Mutations of a nanobody against a Roseobacteraceae thermonuclease family protein

A phenylalanine on one of the target's helices is the only aromatic residue at this binding site, where it lies among alanines, valines and scattered polar side chains. The target is a thermonuclease family protein from Roseobacteraceae, and the binder is a nanobody. All structures and binding effects described here are computed, and none is measured.

Target sequence: MVDGDTLWLGRIKVRLNGIDAPERGQPRFAAATRALRDVTRGQVVTRRLNGEKSYDRYIGSCFVGSVDVAAFVIASGNALDCARYSGGRYRSLETQEARRYITQAPYC

Starting nanobody: QVQLVESGGGLVQPGRSLRLSCAASGYTFRINLMAWYRQAPGKQRELVASILSDGTINYADSVKGRFTISRDNGKNTVYLQMNSLKPEDTAVYYCNVDVLAYWGQGTQVTVSS

Predicted structure:
């Protein structure tokens, strides 16, 4: 597990599209990382990569069963929707605490 | 197949209480998050309250102190106790577990004098 919006799946690193999780050194970084770990721990994780790559990461979505893991991290209060890349699809899942305490990245 | 069945809605006067229940069945993974959302006509669905398996609870500011979320893990059931209801609480209330893409029909709550 890398952080709240990036994870290892076998030999590849996947950046979850459309989610803005706290960076290392920011408030809630550990909580967001833990939320992603908790939803994936002990589960089969499937991926839907969109063919894009950012540095050493593939871009896409990951699922445990029918659960979008990015949606889970946002709904748990540990990340924000990144509307530029999501089209706003996670906006309604944000908690008000997350909106209050997480500073959204400028590229969202 | 996963089924989410909300119940407990109704028409009540302002200041009254309702208790919503939602049972999740057919879901084979552990449930890490249970939540209530609501959607009023012409508005976006919004989070009302959520409860994580570690006990962390989140409330919308508009319902803090009036609504209480709880869960019964043995029954895969989430509850929402809604006290001091206001006309602004009028909406269809939906439950969800682990942010499944599937949504049930919801239960209508109407607060009107």
């Amino acid at each position: 597990m890398v952080d709240g919006d990036t994870l290892w799946l076998g030999r590849i690193k996947v950046r979850l599209n459309g989610i803005d999780a706290p960076e290392r050194g920011q408030p809630r970084f550990a909580a967001a990382t833990r939320a992603l770990r908790d939803v994936t721990r002990g589960q089969v994780v499937t991926r839907r990569l969109n063919g894009e790559k950012s540095y050493d990461r593939y871009i896409g979505s990951c699922f445990v069963g029918s659960v979008d893991v990015a949606a889970f991290v946002i709904a748990s209060g540990n990340a924000l929707d990144c509307a530029r890349y999501s089209g706003g699809r996670y906006r309604s899942l944000e908690t008000q605490e997350a909106r209050r305490y997480i500073t959204q990245a400028p590229y969202c | 197949q996963v089924q989410l069945v909300e119940s407990g809605g109704g028409l009540v006067q302002p200041g009254r209480s309702l208790r919503l229940s939602c049972a999740a069945s057919g879901y084979t993974f552990r449930i890490n998050l249970m939540a209530w959302y609501r959607q009023a006509p012409g508005k976006q669905r919004e989070l009302v309250a959520s409860i994580l398996s570690d006990g962390t609870i989140n409330y919308a500011d508009s319902v803090k102190g009036r609504f209480t979320i709880s869960r019964d893990n043995g029954k895969n059931t989430v509850y929402l106790q809604m006290n001091s209801l206001k006309p602004e609480d009028t909406a269809v209330y939906y439950c969800n577990v682990d942010v499944l893409a599937y949504w049930g029909q919801g239960t209508q709550v109407t607060v009107s004098s």

Numbering runs sequentially along each chain and follows no antibody scheme. Mutated residues belong to the binder, and the partners they touch belong to the target. Each design is compared with the parent, the best design up to that point.

The first design changes valine 99 to alanine in CDR3, where the valine touches Ala71 and Leu93. Binding after this mutation is predicted to be stronger, and the design becomes the parent. Alanine keeps only Ala71, but the binder's Phe29 gains the target's Val64, and its Leu100 gains Val67. A smaller side chain probably lets the neighboring residues settle closer.

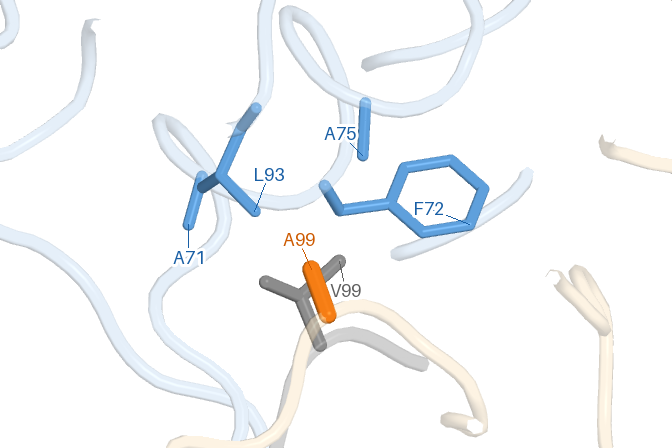
Valine 99 (gray) to alanine (orange), with target Ala71, Phe72, Ala75 and Leu93 in blue. Each close-up shows one of several predicted models, with close polar atoms joined by dashes; the text goes by what most predictions agree on, which may be fewer bonds.

Next comes asparagine 58 to valine, at a CDR2 position that rests against Thr95. Following this mutation, the binder is expected to hold the target about as tightly as the parent, which stays. Valine also touches Thr95, so the contact seems not to need an amide.

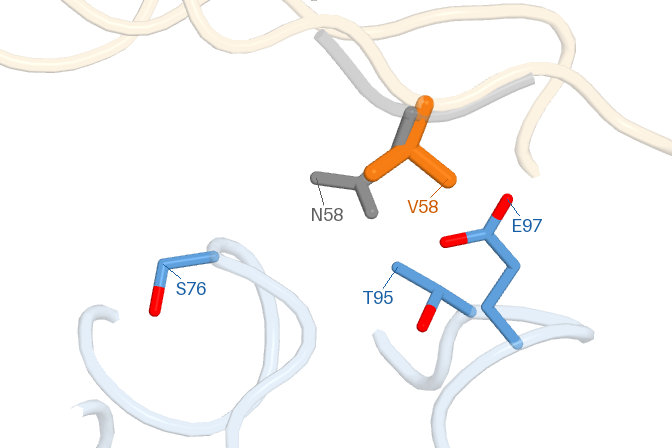
Asparagine 58 to valine, with target Ser76, Thr95 and Glu97.

In CDR1, asparagine 32 to phenylalanine replaces a polar residue lying against Phe72. Relative to the parent, this weakens the predicted interaction, and it is not kept. The new ring touches Asp38 as well as Phe72, while the binder's Asp98 trades Val67 for Phe72. The ring may be too bulky to fit without disturbing its surroundings.

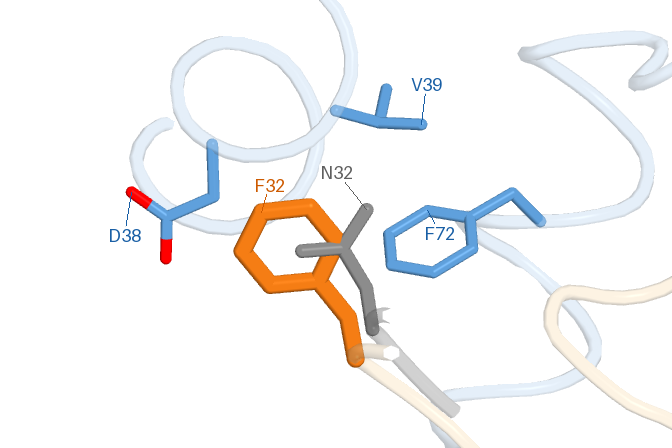
Asparagine 32 to phenylalanine, with target Asp38, Val39 and Phe72.

Leucine 52 to isoleucine alters a CDR2 side chain in contact with Ser76. The computed affinity comes out about even, leaving the parent in place. Isoleucine retains Ser76, and the binder's Asp98 picks up Phe72. Either branching pattern apparently fits here.

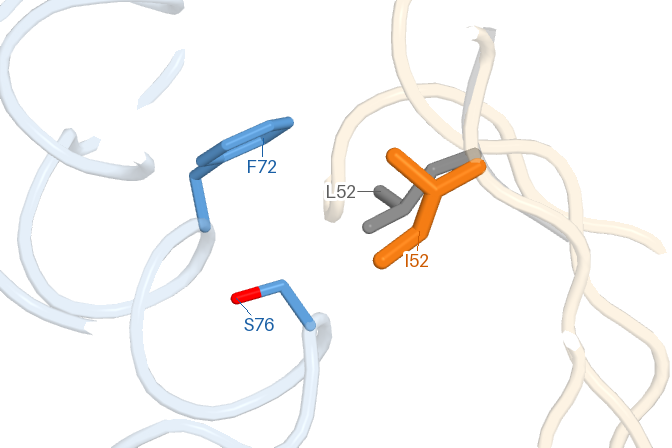
Leucine 52 to isoleucine, with target Phe72 and Ser76.

Leucine 33 to glutamine changes the CDR1 residue that sits against Phe72 and Ala75. Predicted binding is far lower, and the mutation is dropped. The variant has no reliably modelled position on the target, so its contacts are unknown. A polar amide is plausibly a poor partner for this nonpolar patch of helix.

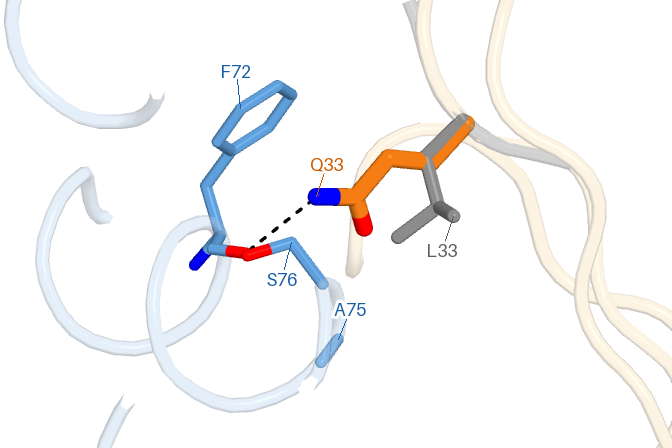
Leucine 33 to glutamine, with target Phe72, Ala75 and Ser76.

Another design changes alanine 99 to proline, where the alanine touches only Ala71. Our model suggests that this greatly hinders recognition of the target, so alanine stays. Proline reaches Ala71, Phe72, Ala75 and Leu93, but the binder shifts. Its Phe29, Asn32 and Leu33 lose Val64, Phe72 and Ala75, respectively, and its Asp61 approaches the like-charged target Glu97. New contacts, including a hydrogen bond from binder Asn32 to the backbone of target Asp38, evidently do not compensate. As with valine, extra bulk here may hold CDR1 away from its partners.

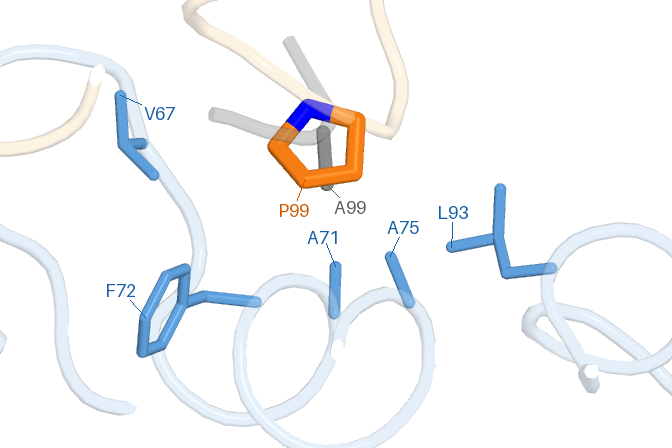
Alanine 99 to proline, with target Val67, Ala71, Phe72, Ala75 and Leu93.

Leucine 33 to proline again replaces the side chain facing Phe72 and Ala75. Binding after this mutation is predicted to be much weaker, and the parent is unchanged. No dependable complex emerges. Proline is nonpolar but short, and its lack of a backbone NH could also disturb the local fold.

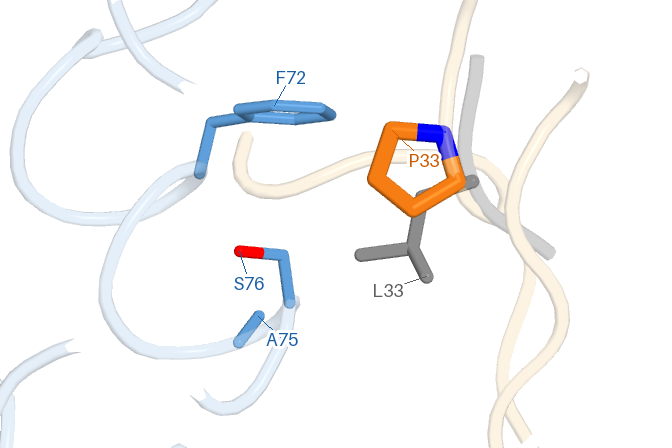
Leucine 33 to proline, with the variant laid onto the parent's pose beside target Phe72, Ala75 and Ser76.

Serine 50 to alanine removes a hydroxyl from a CDR2 residue that only grazes Ala75. This binder is expected to bind about as tightly as the parent and does not replace it. Alanine is equally marginal to the interface, suggesting that the hydroxyl contributes little.

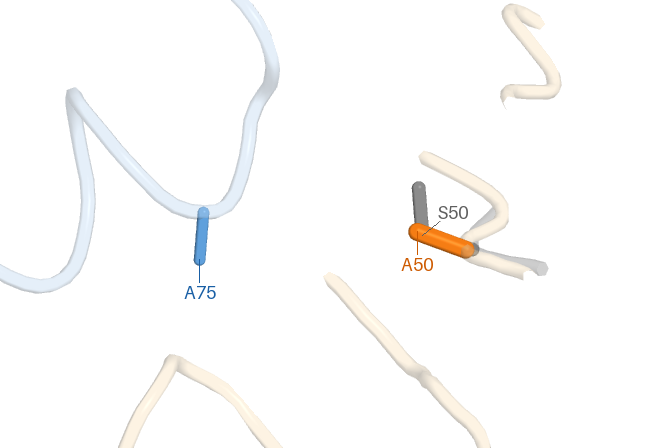
Serine 50 to alanine, with target Ala75.

Asparagine 32 to proline returns to the CDR1 contact with Phe72. Relative to the parent, the modelled interaction is weaker, and the mutation is set aside. Proline still touches Phe72, but the binder's Phe29 loses both Val64 and Gly65. The constrained backbone probably reshapes the loop.

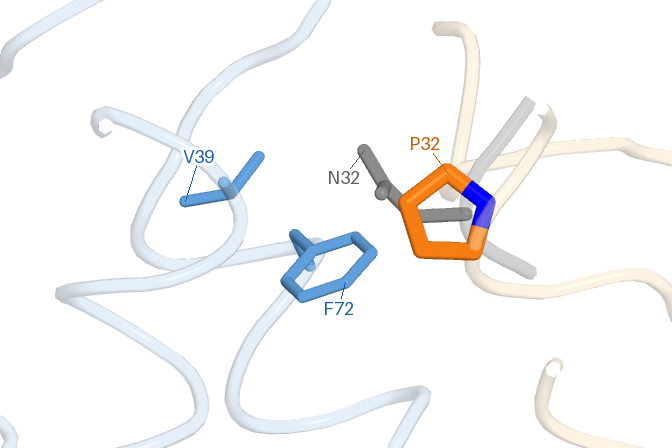
Asparagine 32 to proline, with target Val39 and Phe72.

Leucine 33 to serine puts a small polar residue where leucine meets Phe72 and Ala75. Its predicted affinity comes out far behind the parent's, so leucine is retained. The binder's placement is uncertain; serine presumably leaves the nonpolar patch uncovered.

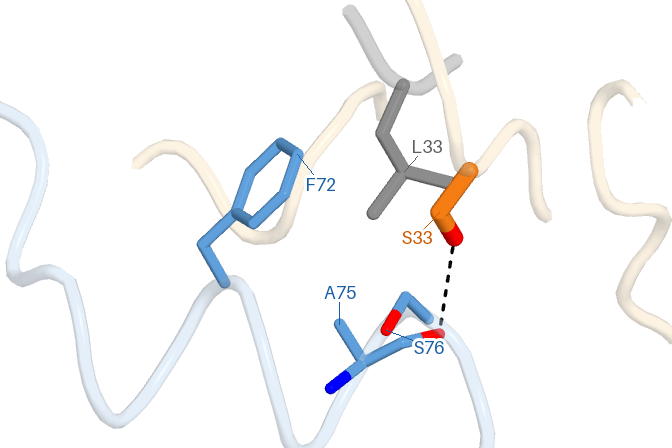
Leucine 33 to serine, with target Phe72, Ala75 and Ser76.

Leucine 33 to tryptophan offers the same two partners a large aromatic ring. Computed binding is far lower, and the parent stands. Again the model cannot place the binder with confidence. Together, the four substitutions suggest that this position needs leucine's size and shape as well as its hydrophobicity.

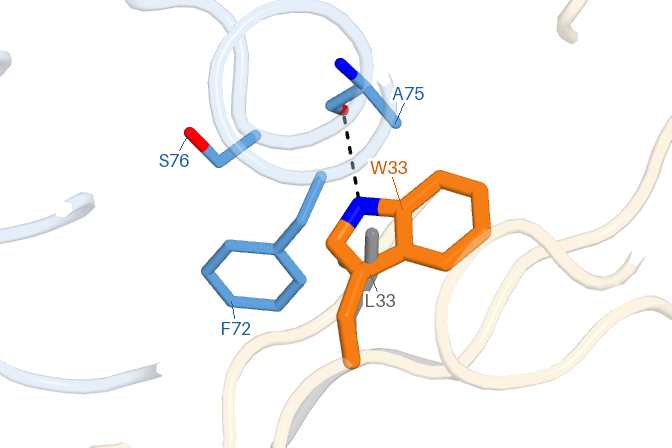
Leucine 33 to tryptophan, with target Phe72, Ala75 and Ser76.

Asparagine 32 to leucine exchanges the amide beside Phe72 for an aliphatic group. Our model suggests that this enhances recognition, and the design becomes the parent. Leucine touches Val39 as well as Phe72, although the binder's Asp98 loses its hold on Val67. It likely bridges the two nonpolar residues without phenylalanine's bulk or proline's rigidity.

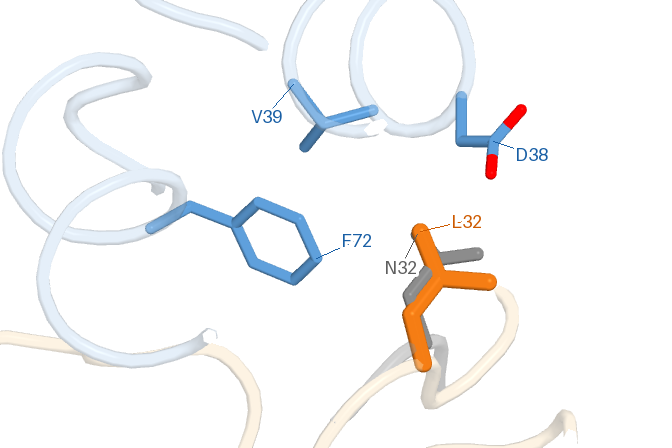
Asparagine 32 to leucine, with target Asp38, Val39 and Phe72.

Threonine 28 to serine affects a CDR1 residue with no consistent target contact. Binding is predicted to be about the same, and threonine stays. Serine also lacks a partner. A salt bridge between binder Lys64 and target Glu97 disappears, apparently at little cost.

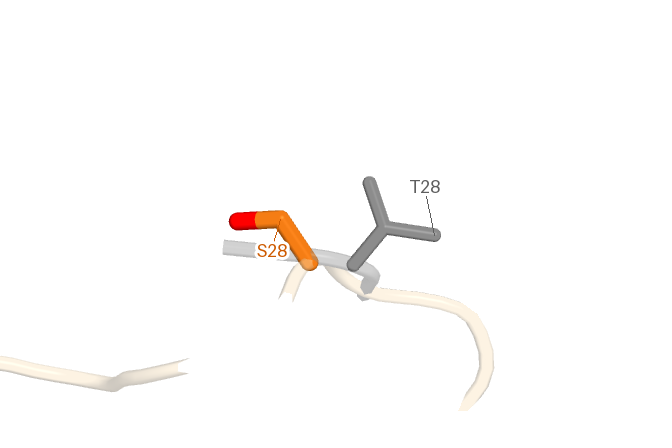
Threonine 28 to serine, with no target residue near enough to be drawn.

The next design combines phenylalanine 29 to tyrosine, aspartate 54 to serine, aspartate 98 to asparagine and leucine 100 to aspartate. In the parent, Phe29 touches Gly65, Asp54 has no steady partner, Asp98 skims Val67 and Phe72, and Leu100 lies against Ser66 and Val67. Following these mutations, the binder is expected to bind more tightly, and all four are carried forward.

Tyr29 now meets Val64 and Val67, Asn98 sits more firmly against Val67 and Phe72, and Ser54 remains free. Asp100 keeps leucine's partners and hydrogen bonds to Ser66. The binder's Ala101 adds a backbone-to-backbone hydrogen bond with that serine, while its Leu33 loses Phe72. A closer fit to the target loop from Val64 to Val67 may explain the gain, but no single mutation can be credited.

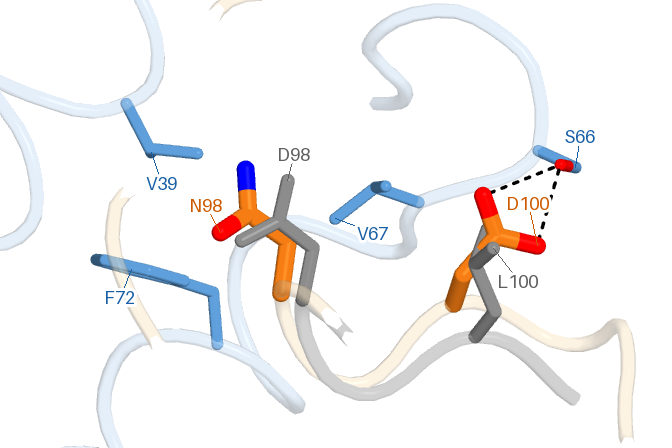
Leucine 100 to aspartate and aspartate 98 to asparagine, with target Val39, Ser66, Val67 and Phe72.

Another combination joins leucine 32 to aspartate, leucine 52 to phenylalanine, aspartate 100 to leucine and alanine 101 to proline. In the parent, Leu32 touches Asp38, Val39 and Phe72, Leu52 brushes Phe72 and Ser76, and Asp100 and Ala101 hydrogen bond to Ser66. These mutations make the predicted interaction far weaker, and none is kept.

The binder adopts a different pose: Asp32 hydrogen bonds to Ser66, Phe52 meets Val39, Gln43 and Val64, and Pro101 touches Leu93, which Leu100 only grazes. Placing a charge at the nonpolar patch and losing the CDR3 hydrogen bonds could both contribute, but their effects cannot be separated.

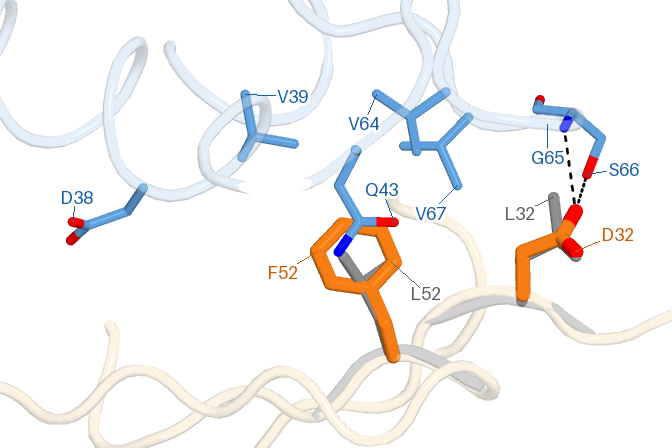
Leucine 32 to aspartate and leucine 52 to phenylalanine, with the parent laid onto the new pose near target Asp38, Val39, Gln43, Val64 and Ser66.

A further design combines arginine 30 to glutamine, leucine 52 to glutamine, alanine 99 to phenylalanine and aspartate 100 to tyrosine. In the parent, Arg30 hydrogen bonds to the backbone of Asp38 and Arg41, Leu52 brushes Phe72 and Ser76, Ala99 touches Ala71, and Asp100 engages Ser66 and Val67. The computed affinity comes out far behind, and the parent stays. With no trustworthy pose, contacts cannot explain the result, although a large ring at 99 would plausibly crowd a position that favors alanine.

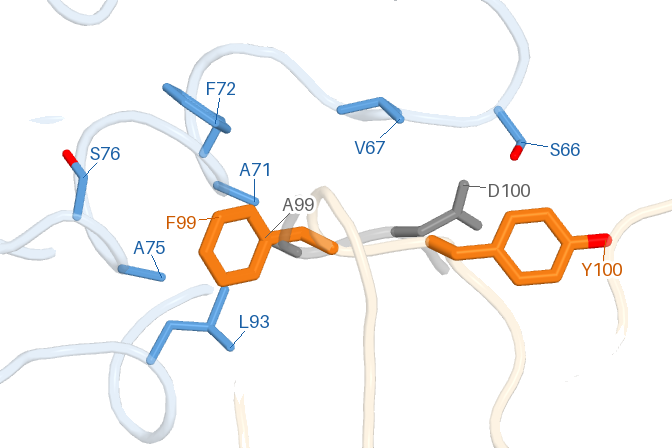
Alanine 99 to phenylalanine and aspartate 100 to tyrosine, with target Ser66, Val67, Ala71, Phe72, Ala75 and Leu93.

The best design overall carries Tyr29, Leu32, Ser54, Asn98, Ala99 and Asp100. It is predicted to bind far better than the starting nanobody, with a confidently modelled interface.

Best sequence: QVQLVESGGGLVQPGRSLRLSCAASGYTYRILLMAWYRQAPGKQRELVASILSSGTINYADSVKGRFTISRDNGKNTVYLQMNSLKPEDTAVYYCNVNADAYWGQGTQVTVSS

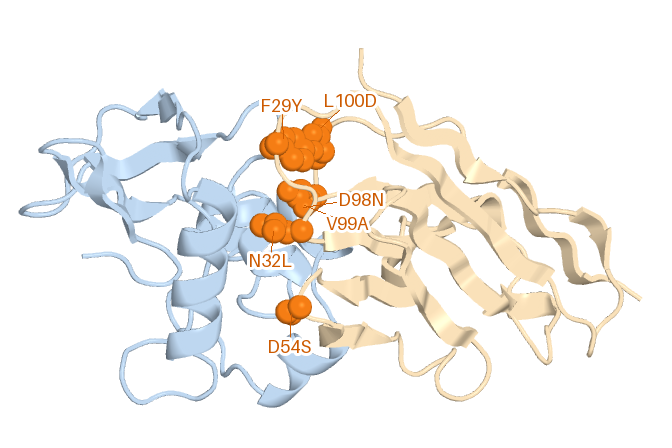
The final complex, with the target in pale blue, the binder in pale orange and the side chains that differ from the start as orange spheres.

For this target, the predictions favor a close nonpolar fit around Phe72: leucine at binder position 32 to reach Val39, leucine at 33 over Ala75, and a small alanine at 99 against Ala71. Along the target's Val64 to Val67 loop they favor binder Tyr29, Asn98 and Asp100, tested only as a group with Ser54, and hydrogen bonds from positions 100 and 101 to Ser66. The binder's Arg30 holds the backbone of Asp38 and Arg41. Its framework residues Tyr37, Leu47 and Asp61 meet Leu93, Thr95 and Arg100, respectively, though these were never varied. Binder positions 28, 50, 52 and 58 tolerate the modest single changes tried. The predictions argue against proline at 32, 33 or 99, large rings at 32 or 33, polar residues at 33, and extra contacts gained by displacing the rest of the interface.